A lone tyrosine sits in a loop at the binding site of this target, a transcriptional regulator from Comamonadaceae. The binder is an antibody Fv. All structures and outcomes here come from computation, and none from measurement.

Target: MDKNDFVQWHKRLGFASQSEGAAALGVKRSTYANYMGGISRTTGKPVDYDLRLAYACAAIEAGIKPLGYQD

Starting design: VH: EVQLVQSGGGLVKPGGSLRLSCAASGININTYLMSWVRQAPGKGLEWVSVIRGWVIIRYADSVKGRFTISRDNSKNTLYLQMNSLRAEDTAVYYCARNDVDESGTFYFAYWGQGTLVTVSS VL: DIQMTQSPSSLSASVGDRVTITCRASQSIGNNLNWYQQKPGKAPKLLIYAASNLQSGVPSRFSGSGSETEFTLTISSLHPDDFATYYCQQSYDPSSWTFGQGTKVEIK

Structure prediction before any mutation:
């Protein structure tokens, strides 16, 4: 997974804002902005698009609720 | 084949409530953006609300606080609960599936047959 | 909200005529513009998505062009089946998708 994969995922999901996407992933908006930009604003280093993030994006796209999610 | 079959609707007095249903077949509604779009008699189209899974729910300003979009995944059915109805809510209500192209453009690809809601004294 | 203004509001044309309908957005929307056809008593039907892409099953006499603020739907040679109302719709702002007011195409 790379920056382009994440940006395309964000577009395909239909989020109206990065704040909405951040809420869906359970991360801070600043973290989500780093995922969209590809570089951590805090460290200046490339974002690590790890396997857990990739699985979370895939699960959200498939409509799978997180374990223990309360409506 | 994708089909969206609508039910509900009818005549209701101002301040009343109604629930619209949209039963889908050929797709899993939980994996798509699903919308309600309405059309007042002799007027154009107005987007009302959209839902995607558990992560997206949005409303047009004209219906916020009065309408609730929801789904029942076990029945593959989309709902619109309409409360505090007003005369200006009189319209044919369509459910629709939103699709997206490779560039991220959304469009209303499939439509239900429409359900008339009349709000009148 | 992004206002979508169609022109003309109605037109009369003969079978075989070239018909052009325009849609203006109140701000730049890139190619995020869709076109729909609606006949009386029927649901809208998608014709064109993302300004210029023809939906599957739509006759090739329909085409779309334009970008940013100015868009055009063209019917190259009008058929009897094409007498309907046409709507443009912007999908640039997913918090408030908006439609044009419609263009009614009538037989002359």
């Amino acid at each position: 997974m790379d920056k382009n994969d994440f940006v395309q995922w964000h577009k395909r999901l239909g989020f109206a804002s990065q704040s909405e996407g951040a809420a869906a992933l359970g991360v801070k908006r600043s973290t989500y902005a780093n995922y969209m930009g590809g570089i951590s604003r805090t460290t200046g280093k490339p974002v690590d698009y790890d396997l857990r993030l990739a699985y979370a994006c895939a699960a959200i796209e498939a409509g799978i609720k997180p374990l223990g999610y309360q409506d | 084949e994708v089909q969206l079959v609508q039910s509900g609707g009818g005549l209701v007095k101002p301040g009343g409530s109604l629930r619209l249903s949209c039963a889908a077949s050929g797709i899993n509604i939980n994996t798509y953006l699903m919308s309600w779009v309405r059309q007042a008699p002799g007027k154009g189209l107005e987007w009302v609300s959209v839902i995607r899974g558990w992560v997206i729910i949005r409303y047009a300003d004209s219906v916020k606080g009065r309408f609730t979009i929801s789904r029942d995944n076990s029945k593959n059915t989309l709902y619109l609960q309409m409360n505090s109805l007003r005369a200006e809510d009189t319209a044919v209500y369509y459910c629709a599936r939103n699709d997206v192209d490779e560039s991220g453009t959304f469009y209303f690809a499939y439509w239900g047959q429409g359900t008339l809601v009349t709000v009148s004294s | 909200d992004i206002q979508m203004t169609q022109s003309p509001s109605s037109l009369s044309a003969s079978v075989g005529d070239r018909v052009t309908i325009t849609c203006r957005a109140s701000q730049s929307i890139g190619n995020n513009l869709n076109w729909y056809q609606q006949k009386p008593g029927k649901a809208p039907k998608l014709l064109i998505y993302a300004a210029s892409n023809l939906q599957s099953g739509v006759p090739s006499r329909f085409s779309g062009s334009g970008s940013e603020t100015e868009f055009t739907l063209t019917i190259s040679s009008l058929h009897p089946d094409d007498f309907a109302t046409y709507y443009c719709q912007q999908s640039y702002d997913p918090s408030s998708w908006t439609f044009g007011q419609g263009t009614k195409v009538e037989i002359k």

H: and L: mark the antibody's heavy and light chains, and target residues have no prefix. Numbering is sequential along each chain. Each variant is compared with the reference, the best design so far.

## Variant 1: H:T31K

Following H:T31K, predicted binding is essentially unaltered. This CDR-H1 position rests against A62 as either threonine or lysine, and the new charge finds no partner. The starting design remains the reference.

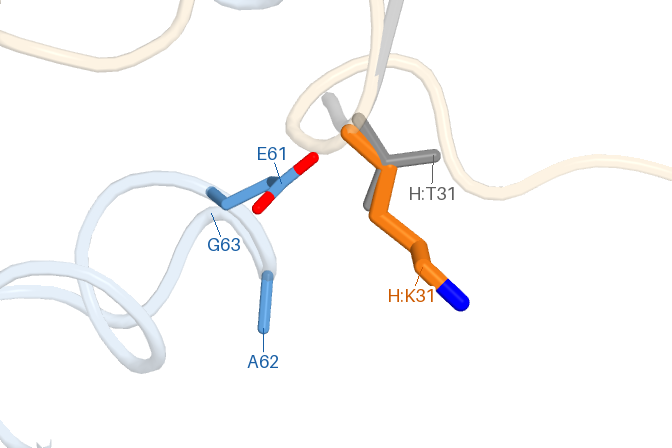
H:T31K beside E61, A62 and G63, with the old side chain gray, the new one orange and target residues blue. The close-ups each come from a single predicted structure, whose polar contacts are dashed; some don't hold up in repeat predictions, and the text doesn't count them.

## Variant 2: H:I56F

One would expect the H:I56F variant to bind more weakly than the reference. The CDR-H2 isoleucine lies against G14 and F15, and phenylalanine additionally reaches L13 and E20. However, H:V55 leaves A24 and H:N30 loses its hydrogen bond to the G63 backbone, suggesting that the ring unsettles the wider fit. The swap is dropped.

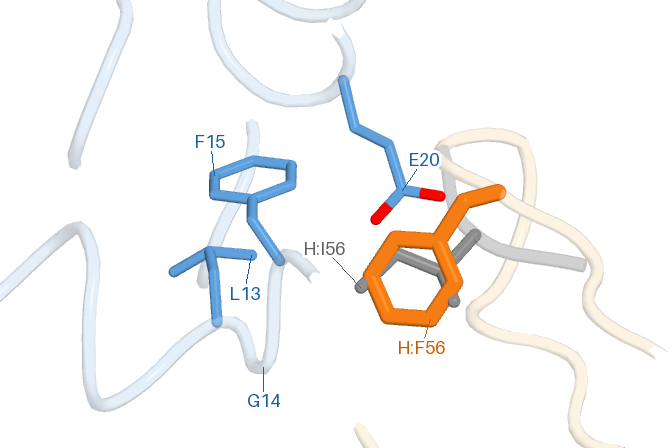
H:I56F with L13, G14, F15 and E20.

## Variant 3: H:R58H

In the presence of H:R58H, modelled binding appears unaffected. This CDR-H2 arginine hydrogen-bonds to the G14 backbone, touches A16 and forms a salt bridge with E20. Histidine offers only a hydrogen bond to E20, which may be enough. Arginine stays.

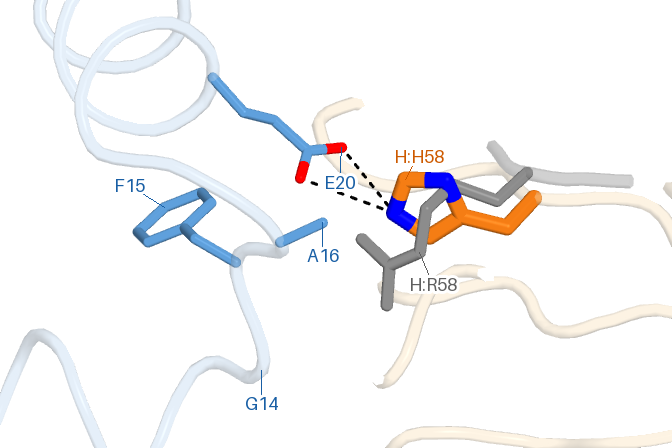
H:R58H with G14, A16 and E20.

## Variant 4: H:W54P

With H:W54P, predicted affinity falls sharply. The CDR-H2 tryptophan lies against K65, P66 and the site's tyrosine, Y69, and hydrogen-bonds to the I64 backbone. Proline, small and unable to donate a hydrogen bond, keeps none of this. The swap is discarded.

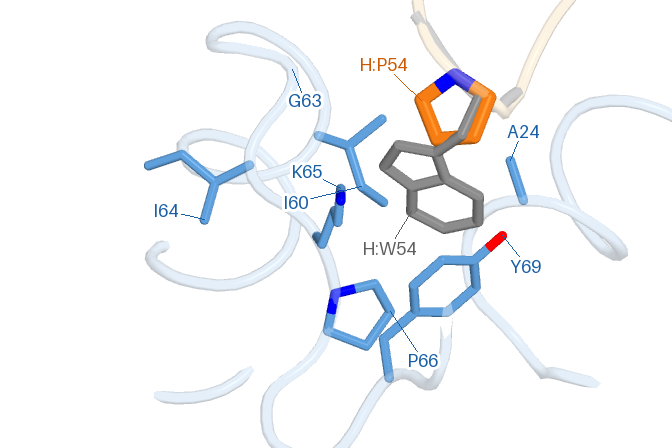
H:W54P with I64, K65, P66 and Y69.

## Variant 5: H:T31D, L:P94H, L:S95D

For H:T31D, L:P94H and L:S95D together, the predicted trend in binding is flat. H:D31 only grazes A62. In CDR-L3, histidine adds G14 to proline's contact with A16, while L:D95 stays as marginal to A16 as serine. Small gains and losses may cancel, and no swap is kept.

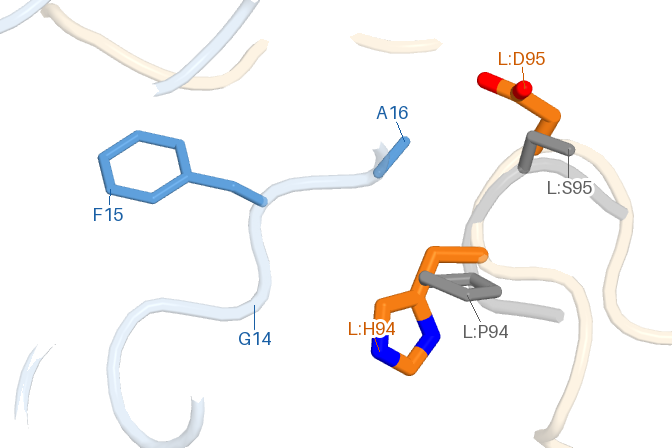
L:P94H and L:S95D with G14, F15 and A16.

## Variant 6: H:W54E

Following H:W54E, computed binding is reduced. Glutamate makes a salt bridge with K65 and a hydrogen bond to Y69, but gives up P66 and the I64 backbone. These polar links apparently cannot replace a broad aromatic surface, so tryptophan stays.

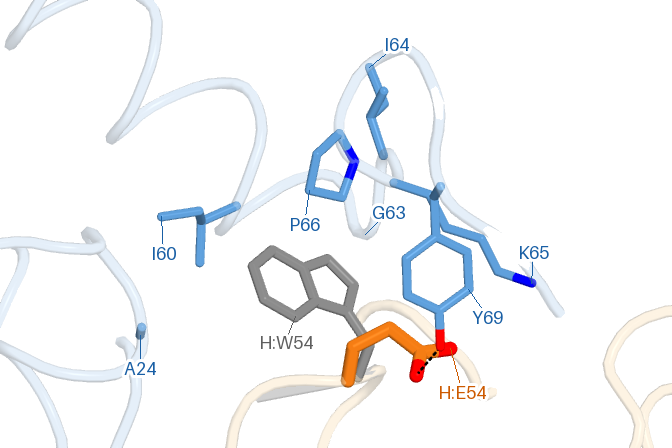
H:W54E with I64, K65, P66 and Y69.

## Variant 7: H:G104F

One would expect the H:G104F variant to bind more tightly than the reference. The CDR-H3 glycine scarcely reaches K11, whereas phenylalanine settles against Q8, K11 and R12 on a target helix. The hydrocarbon stretches of these long polar side chains probably make a good bed for a ring. Although H:W54 loses its bond to the I64 backbone, this variant becomes the reference.

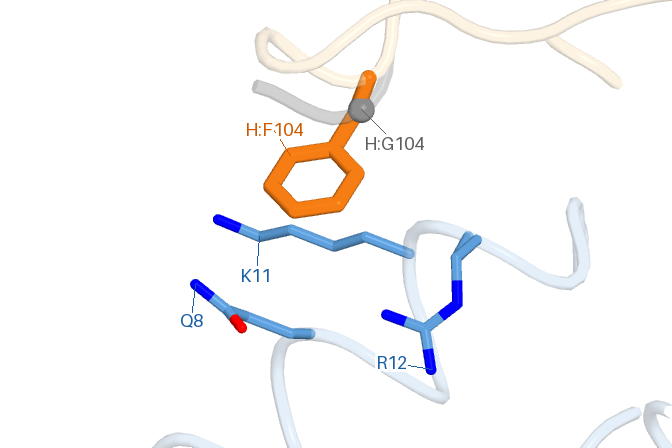
H:G104F with Q8, K11 and R12.

## Variant 8: H:I56L, H:F104I, L:P94Y

In the presence of H:I56L, H:F104I and L:P94Y, predicted binding appears greatly diminished. Leucine keeps F15 but loses G14, isoleucine keeps K11 and R12 but loses Q8, and tyrosine adds G14 to A16. H:R52 also trades a hydrogen bond to the L13 backbone for one to the E61 backbone. Poorer heavy-chain packing is plausible, but no single swap can be blamed. All are dropped.

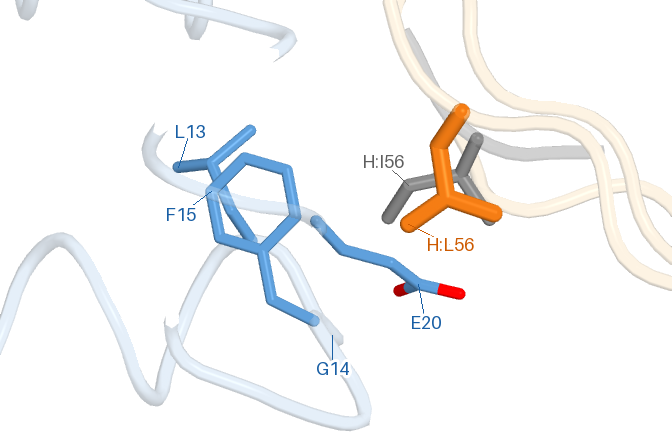
H:I56L with L13, G14, F15 and E20.

## Variant 9: H:N30F, H:I56L, H:F104Y

With H:N30F, H:I56L and H:F104Y, modelled affinity falls steeply. Phenylalanine in CDR-H1 cannot make asparagine's hydrogen bond to the G63 backbone, while H:Y104 preserves the helix contacts. Leucine again loses G14, and H:R52 again shifts its bond from L13 to E61. That repetition casts suspicion on H:I56L without isolating it. The reference stands.

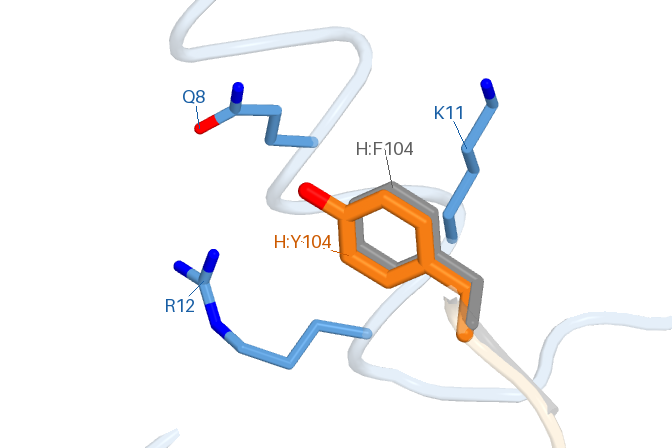
H:F104Y with Q8, K11 and R12.

## Variant 10: L:P94S

For L:P94S, predicted binding shows no clear movement. Serine touches A16 just as proline does, so the rigid ring seems dispensable. The swap is not carried forward.

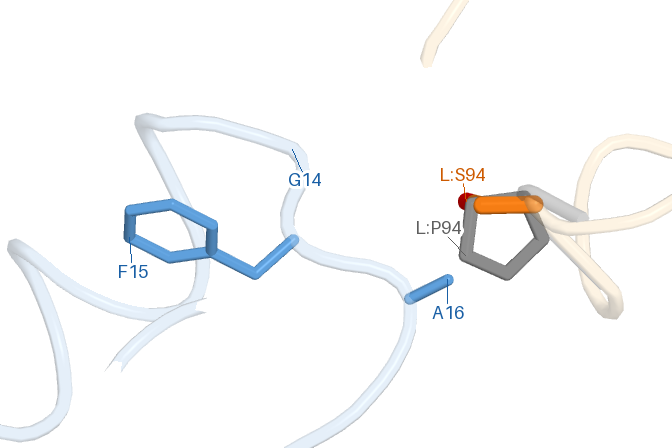
L:P94S with G14, F15 and A16.

## Variant 11: H:F104E, H:F106Q, L:P94F

Following H:F104E, H:F106Q and L:P94F, predicted binding is reduced. Glutamate forms a salt bridge with K11 but abandons Q8 and R12, and glutamine loses the hold that H:F106 has on R12 and G14. L:F94 gains G14. Removing the CDR-H3 rings is the likely cost, though their shares cannot be separated. Nothing is kept.

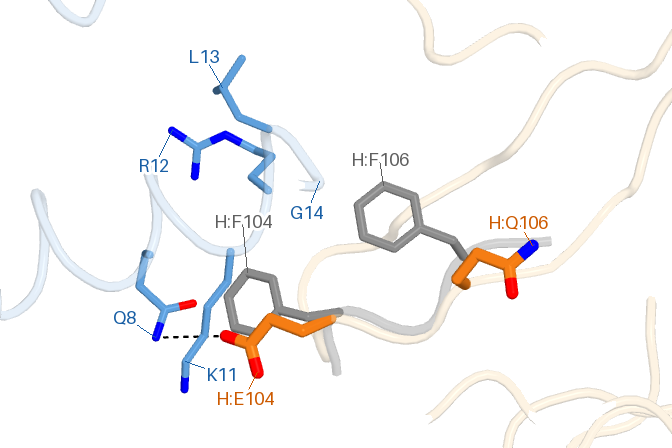
H:F104E and H:F106Q with Q8, K11, R12 and G14.

## Variant 12: H:T31K, H:N98L, L:P94L

One would expect the variant carrying H:T31K, H:N98L and L:P94L to bind more tightly than the reference. Lysine retains A62, and CDR-H3 position 98 has no lasting contact with the target before or after. L:L94 covers G14 as well as A16, while H:I56 leaves G14. Elsewhere, H:R58 adds packing against E20, and framework residue H:R71 gains a salt bridge with target D71. The benefit may come from this broader adjustment, and no swap can be credited alone. All three enter the new reference.

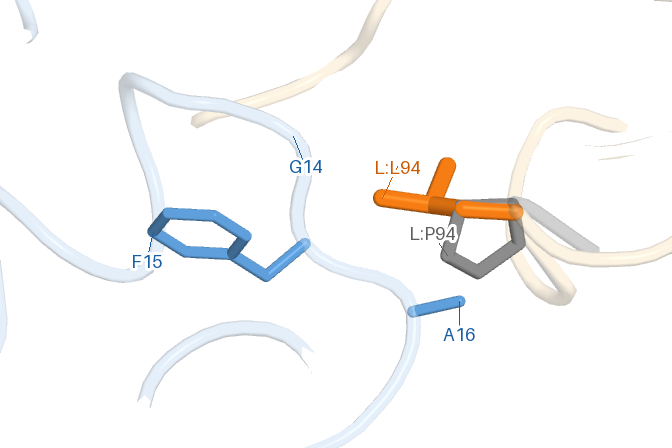
L:P94L with G14, F15 and A16.

## Variant 13: H:W54N, H:V55M, H:R58N

In the presence of H:W54N, H:V55M and H:R58N, computed binding appears severely diminished. The reference tryptophan spans I64, K65, P66, Y69 and D71, of which asparagine reaches only Y69. Methionine keeps valine's A24 and I60 but misses F15, and H:N58 manages just a hydrogen bond to E20. Losing tryptophan probably matters, given the earlier single swaps, though the others may contribute. All are discarded.

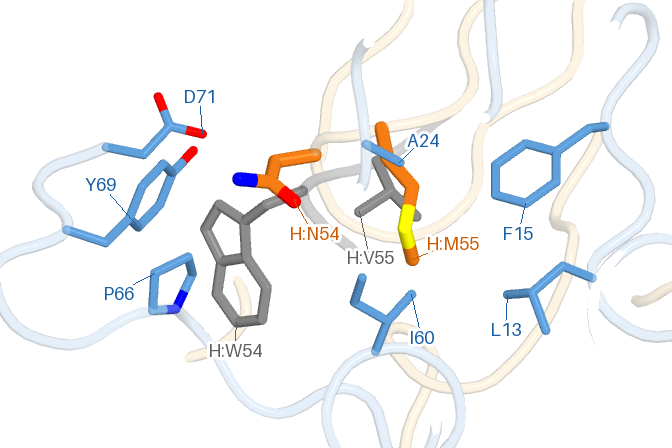
H:W54N and H:V55M with F15, A24, I60, P66, Y69 and D71.

## Variant 14: H:I56R, H:V100I, L:S95K

With H:I56R, H:V100I and L:S95K, predicted affinity falls a long way. Arginine retains F15, bonds to the G14 backbone and forms a salt bridge with E20. H:I100 in CDR-H3 only brushes K11 and R12, and lysine firms up the contact with A16. Meanwhile, H:K31 loses A62 and H:R52 loses its bond to the L13 backbone. Crowding another positive charge beside H:R58 could be costly, but the contacts do not settle the cause. The reference is unchanged.

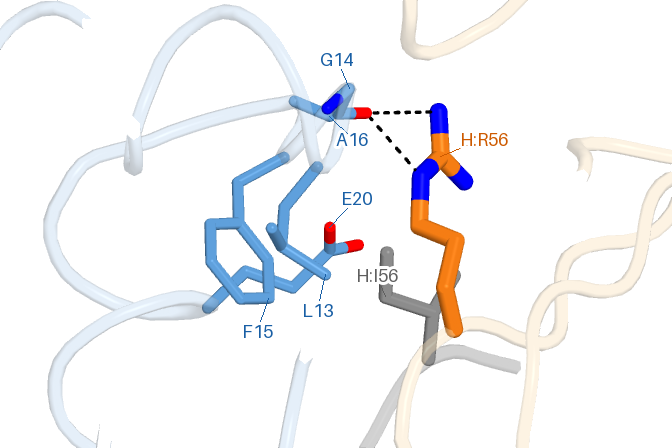
H:I56R with G14, F15 and E20.

## Variant 15: H:L33W

For H:L33W, the predicted direction of binding is steeply downward. The CDR-H1 leucine skims L13 and G14, while tryptophan presses against both and bonds to the L13 backbone. H:R52 loses its packing against L13 and its bonds to the R12 and L13 backbones, turning instead to the E61 backbone. The bulky ring appears to displace a more valuable neighbour, and the swap is dropped.

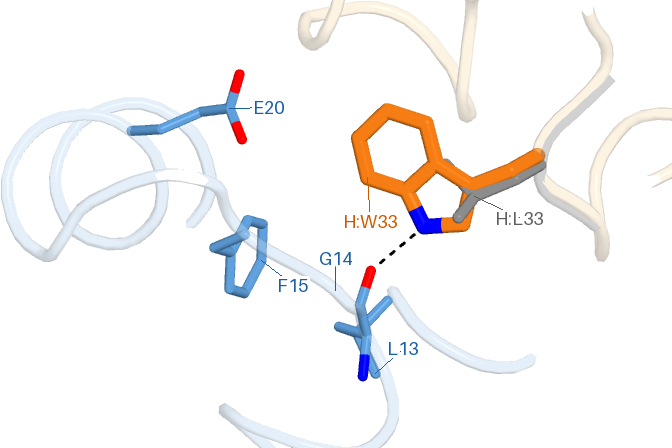
H:L33W with L13, G14, F15 and E20.

## What the predictions favor

The best design is variant 12, which carries H:T31K, H:N98L, H:G104F and L:P94L. Its interface is modelled with confidence, and its predicted binding is far better than that of the starting design.

Final design: VH: EVQLVQSGGGLVKPGGSLRLSCAASGININKYLMSWVRQAPGKGLEWVSVIRGWVIIRYADSVKGRFTISRDNSKNTLYLQMNSLRAEDTAVYYCARLDVDESFTFYFAYWGQGTLVTVSS VL: DIQMTQSPSSLSASVGDRVTITCRASQSIGNNLNWYQQKPGKAPKLLIYAASNLQSGVPSRFSGSGSETEFTLTISSLHPDDFATYYCQQSYDLSSWTFGQGTKVEIK

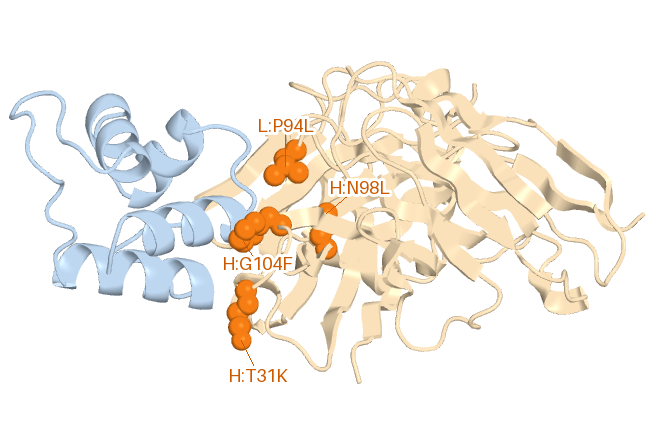
The final complex, with the target pale blue, the binder pale orange and side chains that differ from the start as orange spheres.

The predictions favor aromatic side chains on two patches: tryptophan at H:54 against the loop around P66 and Y69, and phenylalanines at H:104 and H:106 along Q8, K11, R12 and G14. Around F15, they favor keeping the compact, branched H:V55 and H:I56, with room for H:R52 to bond to the R12 and L13 backbones. H:58 suits a polar partner for E20, either arginine or histidine. H:31 and L:94 are more permissive, and their lysine and leucine do well in combination with H:L98.

The predictions argue against replacing the aromatic rings with small or charged residues, changing H:I56, or adding bulk at H:33. Extra contacts, even salt bridges, seem a poor trade when they cost existing packing or backbone hydrogen bonds.